A binder for this endonuclease from Bacteroidota faces a mixed chemical problem. The site combines strands, whose backbone offers hydrogen bonds, with helices and loops where aromatic and aliphatic side chains lie among charged ones. A nanobody must cover the oily patches without stranding polar groups away from water. Every complex here is a computer model, and every binding outcome is a prediction drawn from such models, not a measurement.

Target sequence: MGKNGYVYIVSNTHRTMFYIGVTSDLESRAYQHENGLMKGFSKKYNCVDLIYYEVFNHIEPAIAREKVLKKWKREWKERIILEMNPEMRRLNDEVFRFN

Starting nanobody: QVQLQESGGGLVQAGGSLRLSCAASGSFSYNGRMGWYRQAPGKEREFVAGITGLGNTYYADSVKGRFTISRDNAKNTVYLQMNSLKPEDTAVYYCAVRVLIPGGPDTPPQPPITYWGQGTQVTVSS

Here is the predicted structure of the unmutated complex.
Amino acid sequence: MGKNGYVYIVSNTHRTMFYIGVTSDLESRAYQHENGLMKGFSKKYNCVDLIYYEVFNHIEPAIAREKVLKKWKREWKERIILEMNPEMRRLNDEVFRFN
Amino acid sequence: QVQLQESGGGLVQAGGSLRLSCAASGSFSYNGRMGWYRQAPGKEREFVAGITGLGNTYYADSVKGRFTISRDNAKNTVYLQMNSLKPEDTAVYYCAVRVLIPGGPDTPPQPPITYWGQGTQVTVSS
């Protein structure tokens, strides 16, 4: 019925900067980041690697979640990233891990 | 509350085909990964196939070329098309999803919980 919502985190090469976003189309948004098609903070700091995402079955909870994550200190963001993606690798290149 | 509904199992002759479905419903969030596992009598549960939120697919060596996983994101449903079935594919097939436990602004994150379906029996006769 409704479209899924996605909250995601992209990062620069050294993983020193995290950019948090929300989208209804994760594959398209990841492509835009990877190919430098975004503007603003993520482009300025070269945050192109998708390292984390969450899927919601509606967009509204994803928007609320994005706001929560933006308030979190780095340690809490790192905790959820590392649970999903222990090496903080690009997720397009990640071997599937059901964990 | 998340609910997983599996369907499509049954009895089939060797060389035949079956299509399993697993629908996730309710209010939940997850890491975009859904997968299929199977367990034959006397054996440990083993990975069969998985799909990521970006659409990447992965298969156990024993099923590559015969099984195909797909997903309908609008329905939060994954499918497992099983072709060229062999007696050794006989097992209970389980779908699985890791459901997130969302924190709040002042609540630290908690580890996700793995939910398993009830299982659906696939029996392949020789």

Numbering runs sequentially along each chain, not by an antibody scheme. Mutations are always in the nanobody, and each variant is built on and compared with the template, the best design so far.

Is the G32V/P105H variant predicted to be the better binder?

Result: No, predicted far worse. In the template, CDR1 Gly32 grazes target Tyr53 and Val55, while CDR3 Pro105 rests against target Val68 and Lys71. The variant cannot be placed reliably. Added bulk or altered backbone preferences at either position could be responsible.

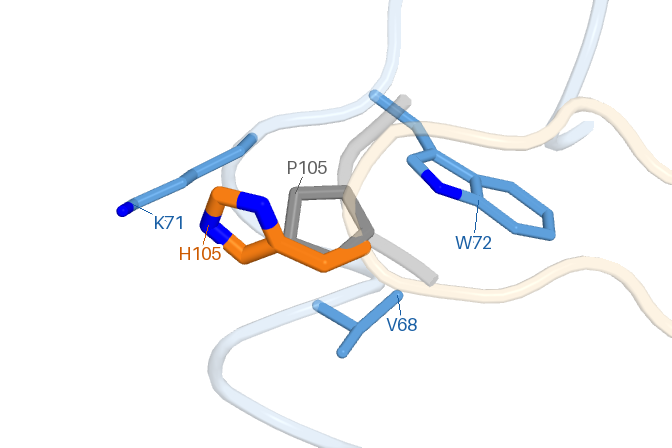
P105H beside target Val68, Lys71 and Trp72, with the old side chain gray, the new one orange and target residues blue. The close-ups each come from a single predicted structure, whose polar contacts are dashed; the text counts only contacts that most of the models share.

In which direction is binding predicted to move for G35M/G104Y?

Result: Neither way. Position 35 in CDR1 stays off the target. CDR3 residue 104 hydrogen-bonds to target Trp72 through its backbone, which tyrosine supplies just as glycine does. The template is kept.

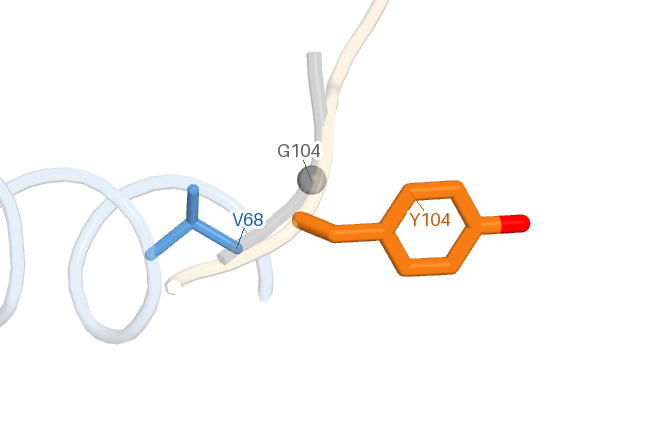
G104Y with target Val68.

What is the expected affinity change for I51M/R98S/T107L?

Result: A decrease. CDR3 Arg98 forms a salt bridge with target Glu83 that short, neutral serine cannot reproduce. That loss is a plausible cause, since CDR2 Ile51 makes no steady contact and CDR3 Thr107 only brushes target Trp72 and Trp76. However, the variant's placement is uncertain and no mutation is isolated.

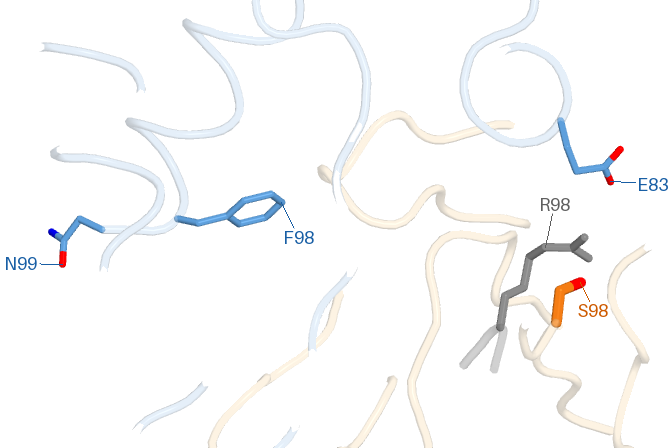
R98S with target Glu83, Phe98 and Asn99.

How should G32V/G53D/Y58L rank against the template in predicted binding?

Result: Far below it. In CDR2, the template's Gly53 backbone hydrogen-bonds to target Tyr53, and its Tyr58 skims target Glu94. No dependable complex emerges for the variant. G32V has now appeared in two heavy losses, suggesting little room at that position, though it is never tested alone.

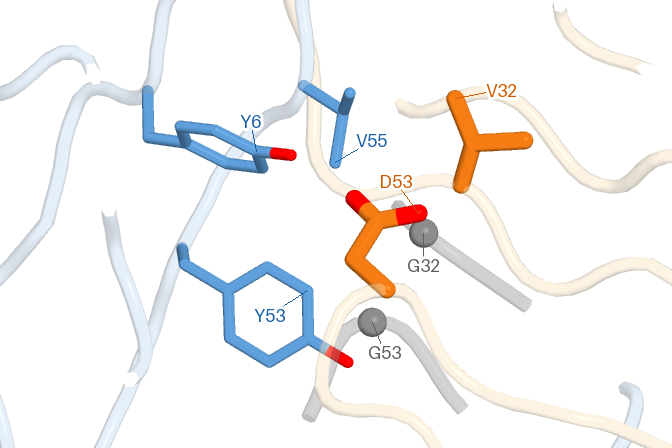
G53D and G32V, laid onto the template's pose, with target Tyr6, Tyr53 and Val55.

Is F28Y predicted to bind better?

Result: No, predicted comparable. CDR1 Phe28 lightly touches target Val55, Phe56 and Asn57, and tyrosine retains only the light touch on Asn57. The aromatic ring is conserved, and the added hydroxyl seems to earn nothing, so phenylalanine stays.

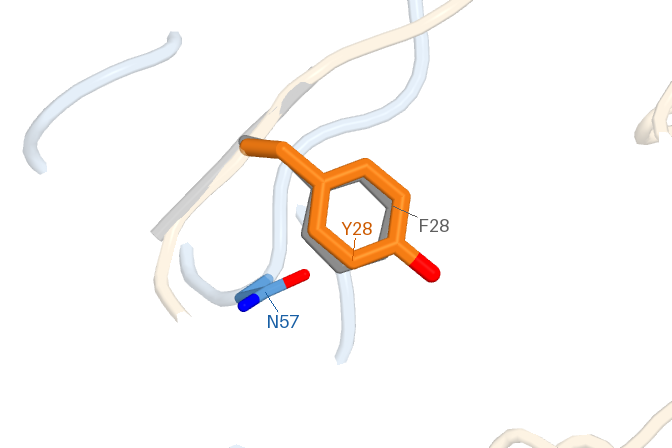
F28Y beside target Asn57.

Which way does predicted binding move for P102L?

Result: Sharply upward. CDR3 Pro102 has no lasting contact, whereas leucine packs against target Phe56 and Arg65. Its longer, branched side chain probably covers nonpolar surface on the phenyl ring and the arginine's hydrocarbon stem that proline cannot reach. This variant becomes the template.

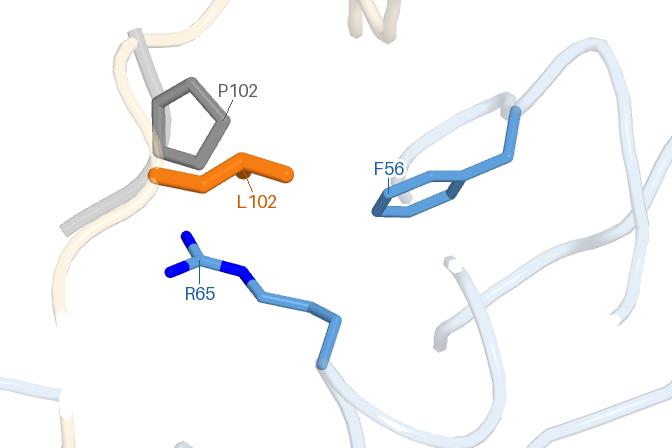
P102L with target Phe56 and Arg65.

What affinity change is expected for S29A/N56G?

Result: An increase. CDR1 residue 29 still lies against target Phe56, and alanine's methyl may suit that ring better than serine's hydroxyl. In CDR2, Asn56 gives up its hydrogen bond and packing with target Glu94, leaving a glycine that grazes target Phe98. The binder's Asn31 gains a hydrogen bond to the backbone of target Tyr53. Credit cannot be divided, and both mutations join the template.

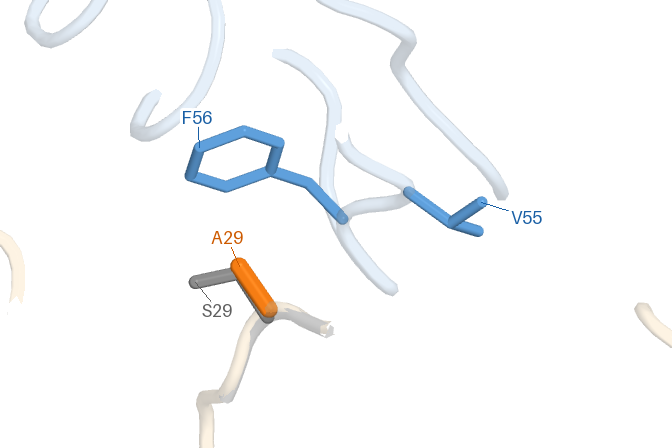
S29A with target Val55 and Phe56.

Where should T107V rank in predicted binding?

Result: Level with the template. Threonine and valine are similar in shape, and each makes only glancing contact with target Trp72 and Trp76. Exchanging a hydroxyl for a methyl apparently matters little at this fringe, and the mutation is not adopted here.

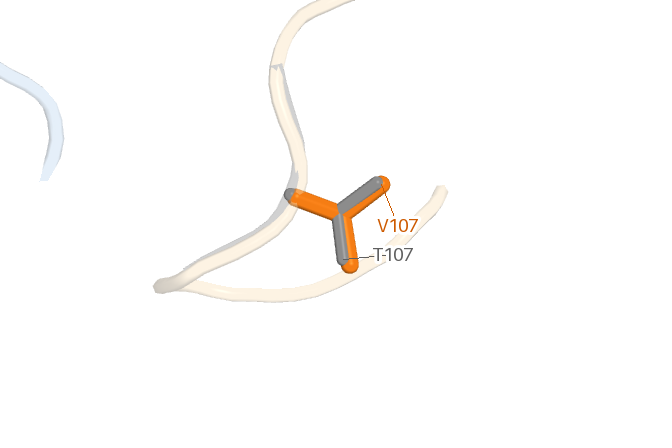
T107V, with no target residue near enough to be drawn.

Is L54Y predicted to be the better binder?

Result: No, predicted worse. CDR2 Leu54 nestles against target Tyr53, Glu94 and Val95, and tyrosine loses the Val95 contact. The binder's Asn31 also loses its hydrogen bonds to target Tyr52 and Tyr53, although its Arg33 picks up target Met84. The larger, flat ring may fit poorly enough to disturb neighbouring CDR1.

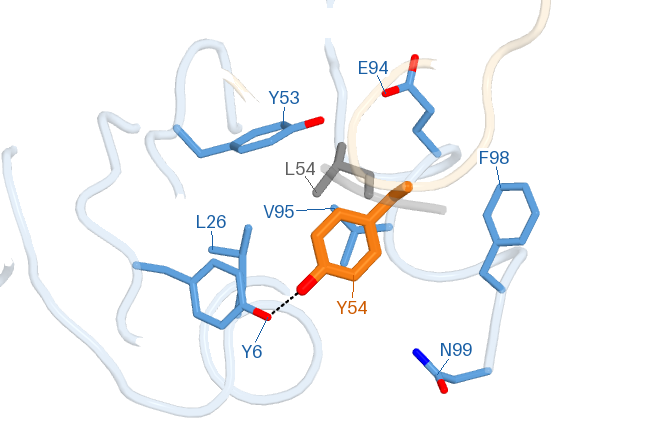
L54Y among target residues including Tyr53, Glu94 and Val95.

In which direction is binding predicted to move for F28N/L100N/G104V?

Result: Steeply downward. In this template, Phe28 packs against target Asn57 and hydrogen-bonds to it through the backbone, while Asn28 scarcely reaches it. CDR3 residue 100 keeps its packing on target Glu54 and, as asparagine, adds hydrogen bonds there and to target Tyr52. Val104 retains the backbone bond to target Trp72. The binder shifts, and its Asn31 loses its bonds to target Tyr52 and Tyr53. New polar contacts, including a salt bridge from binder Arg33 to target Glu83, apparently fail to compensate.

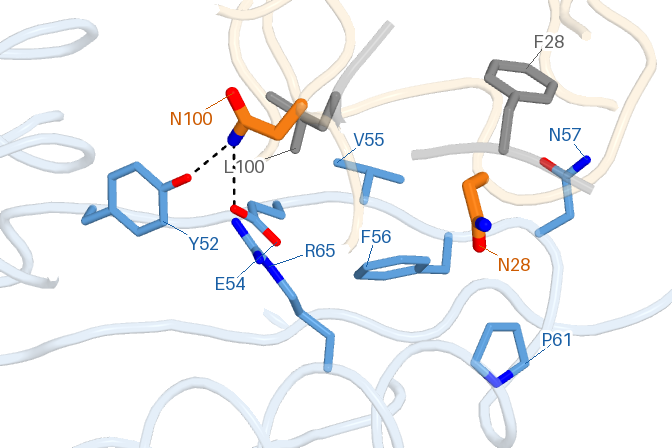
L100N and F28N with target residues including Tyr52, Glu54 and Asn57.

What is the expected affinity change for G55W?

Result: A decrease. CDR2 Gly55 merely skims target Phe98. Tryptophan packs against target Glu94, Val95 and Phe98 and adds a backbone hydrogen bond to Glu94, but the binder's Asn31 loses its bond to the target Tyr53 backbone. Accommodating the indole may cost more than its contacts return.

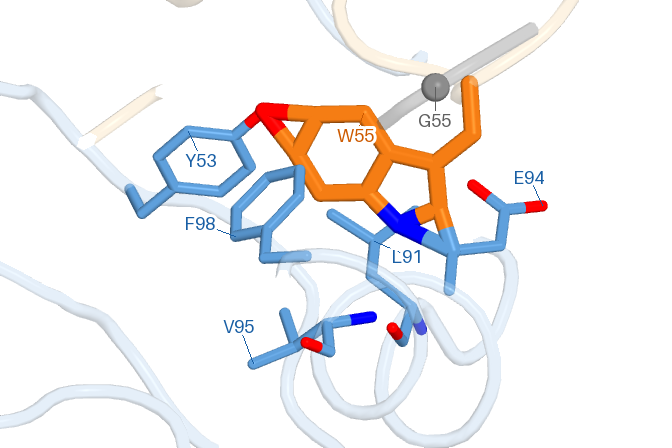
G55W with target residues including Glu94, Val95 and Phe98, the old binder laid onto the new pose.

How should N31Y/P109D/P112N rank in predicted binding?

Result: Far below the template. Asn31 hydrogen-bonds to target Tyr52 and Tyr53 and packs against Tyr53 and Met84. In CDR3, Pro109 sits among target Trp72, Trp76, Arg79 and Ile80, and Pro112 leans on target Glu83. The variant finds no trustworthy pose. Enlarging the asparagine, charging a largely nonpolar contact or loosening the loop could each contribute.

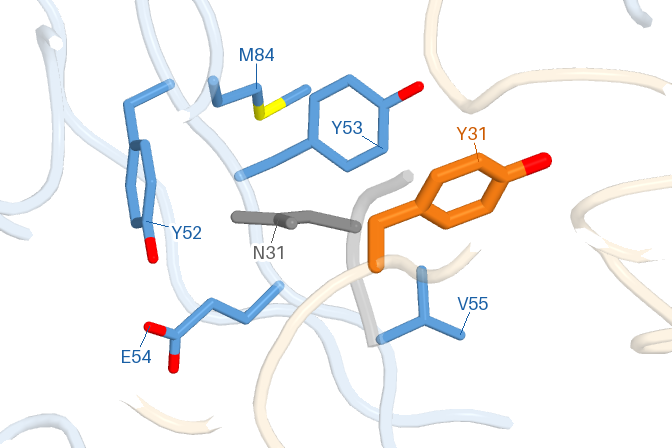
N31Y with target residues including Tyr52, Tyr53 and Met84.

Is L100H/P109Y predicted to bind better?

Result: No, predicted far worse. Leu100 packs against target Glu54, and Pro109 against the target's Trp72 and Trp76 patch. With aromatic rings at both positions, the model cannot settle on a binding mode. Crowding is plausible, but neither mutation can be singled out.

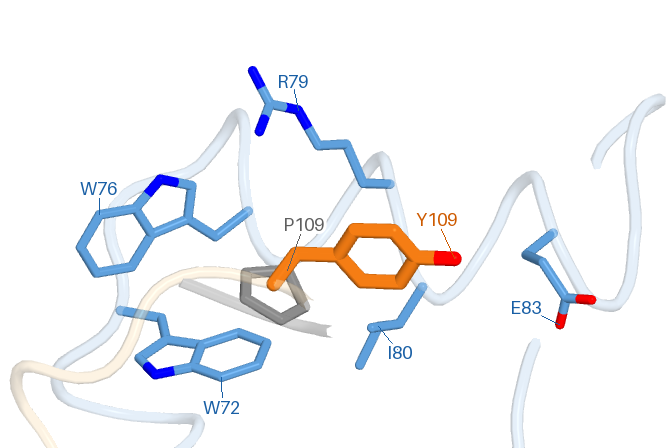
L100H's companion mutation P109Y with target Trp72, Trp76, Arg79, Ile80 and Glu83.

Which way does predicted binding move for F28D?

Result: Sharply downward. Aspartate still hydrogen-bonds to target Asn57 but loses the ring's packing. Other CDR1 contacts go too: Gly26 with target Asn57, Tyr30's packing on target Val55, and Asn31 with target Tyr52. Since tyrosine was tolerated earlier, an aromatic ring here probably helps seat the whole loop.

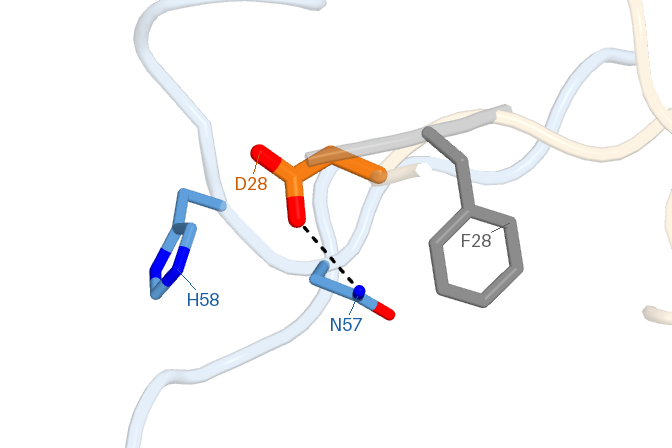
F28D with target Asn57 and His58.

What affinity change is expected for M34I/Y58N/T107V?

Result: An increase. Neither CDR1 position 34 nor CDR2 position 58 contacts the target steadily, before or after, and residue 107 remains peripheral. The contacts do not explain the gain. T107V alone was neutral, which points to the other mutations or to the combination. All three enter the template.

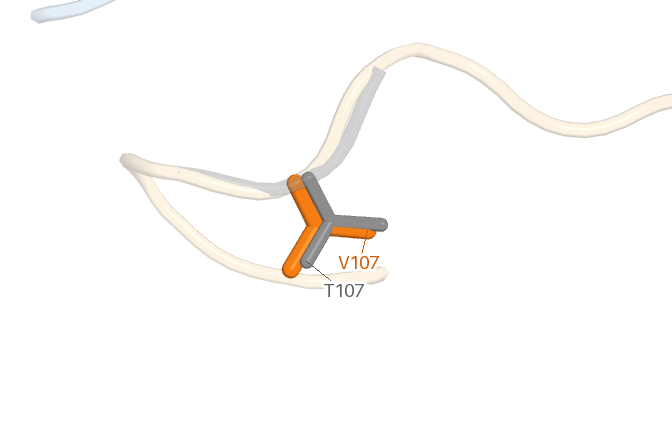
T107V, without any target residue in drawing range.

Where should A29S/V107T rank in predicted binding?

Result: Below the template. Both reversions keep their own contacts, and binder Gly53 regains its backbone bond to target Tyr53. However, binder Asn31 loses its packing and a hydrogen bond with that tyrosine, and Leu102 loses a backbone bond to target Arg65. Given the earlier indifference at position 107, serine against target Phe56 is the likelier cause, though unproven.

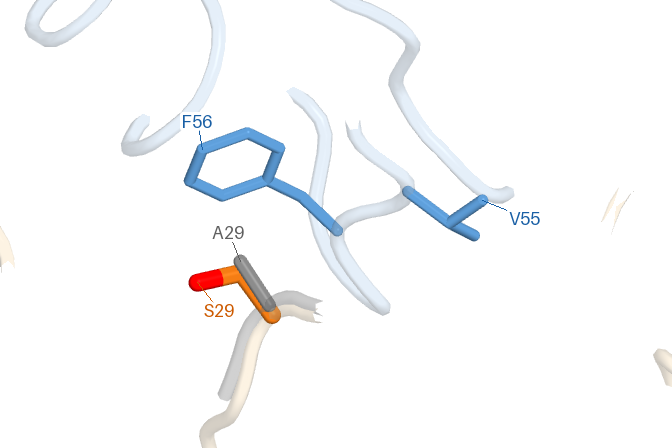
A29S with target Val55 and Phe56.

Is P109S predicted to be the better binder?

Result: No, predicted worse. Serine abandons proline's packing against target Trp72, Trp76, Arg79 and Ile80 and instead hydrogen-bonds to target Arg65. The pose changes, and binder Pro105 leaves target Lys71. Proline's compact, rigid ring appears to suit the tryptophans and steady CDR3, consistent with the losses in the aspartate and tyrosine variants.

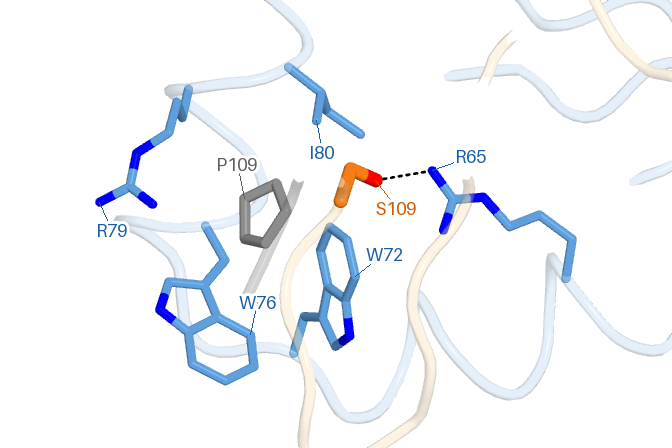
P109S with target Arg65, Trp72, Trp76, Arg79 and Ile80.

In which direction is binding predicted to move for F28I/L102R?

Result: Steeply downward. Ile28 loses steady contact with target Asn57. Arg102 keeps the backbone bond to target Arg65 but not leucine's packing on Phe56 and Arg65, and it brings like charges together. Binder Leu54 also comes off target Glu94. Either mutation could account for the loss.

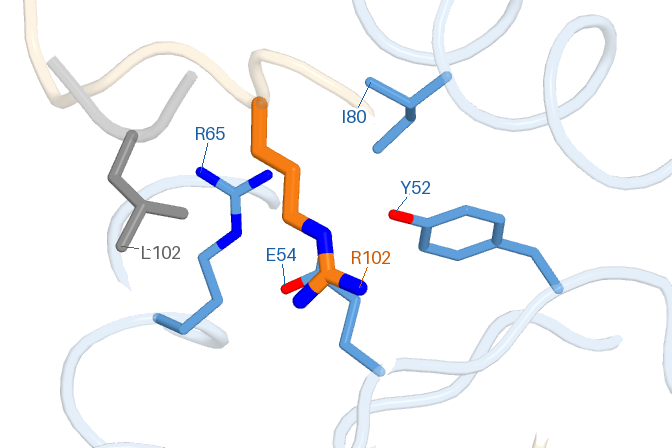
L102R with target Tyr52, Glu54, Arg65 and Ile80, the old binder laid onto the new pose.

The best design overall carries S29A, M34I, N56G, Y58N, P102L and T107V. It is predicted to bind far better than the starting nanobody, with a confidently modelled interface.

Final sequence: QVQLQESGGGLVQAGGSLRLSCAASGSFAYNGRIGWYRQAPGKEREFVAGITGLGGTNYADSVKGRFTISRDNAKNTVYLQMNSLKPEDTAVYYCAVRVLILGGPDVPPQPPITYWGQGTQVTVSS

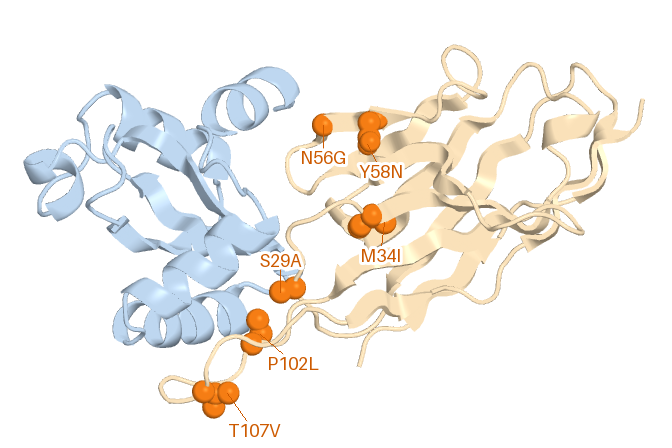
The final complex, with the target pale blue, the binder pale orange and side chains that differ from the start as orange spheres.

For this target, the predictions favor a CDR1 closely fitted to the stretch from target Tyr52 to Asn57. That means an aromatic residue at binder position 28, probably alanine at 29, the Tyr30 backbone paired with target Val55, and Asn31 bonding to target Tyr52 and Tyr53. In CDR2, they favor leucine over tyrosine at 54 and glycine over tryptophan at 55.

In CDR3, the clearest preferences are Leu102 against target Phe56 and Arg65, and Pro109 against the target's tryptophans. Arg98 opposite target Glu83, Leu100, Pro105 and CDR1 Gly32 look worth keeping, although they change only in combinations. Positions 104 and 107 appear more forgiving. The models disfavor polar or charged replacements for the main packing residues, and extra bulk that buys local contacts while loosening Asn31's hold on the target strand.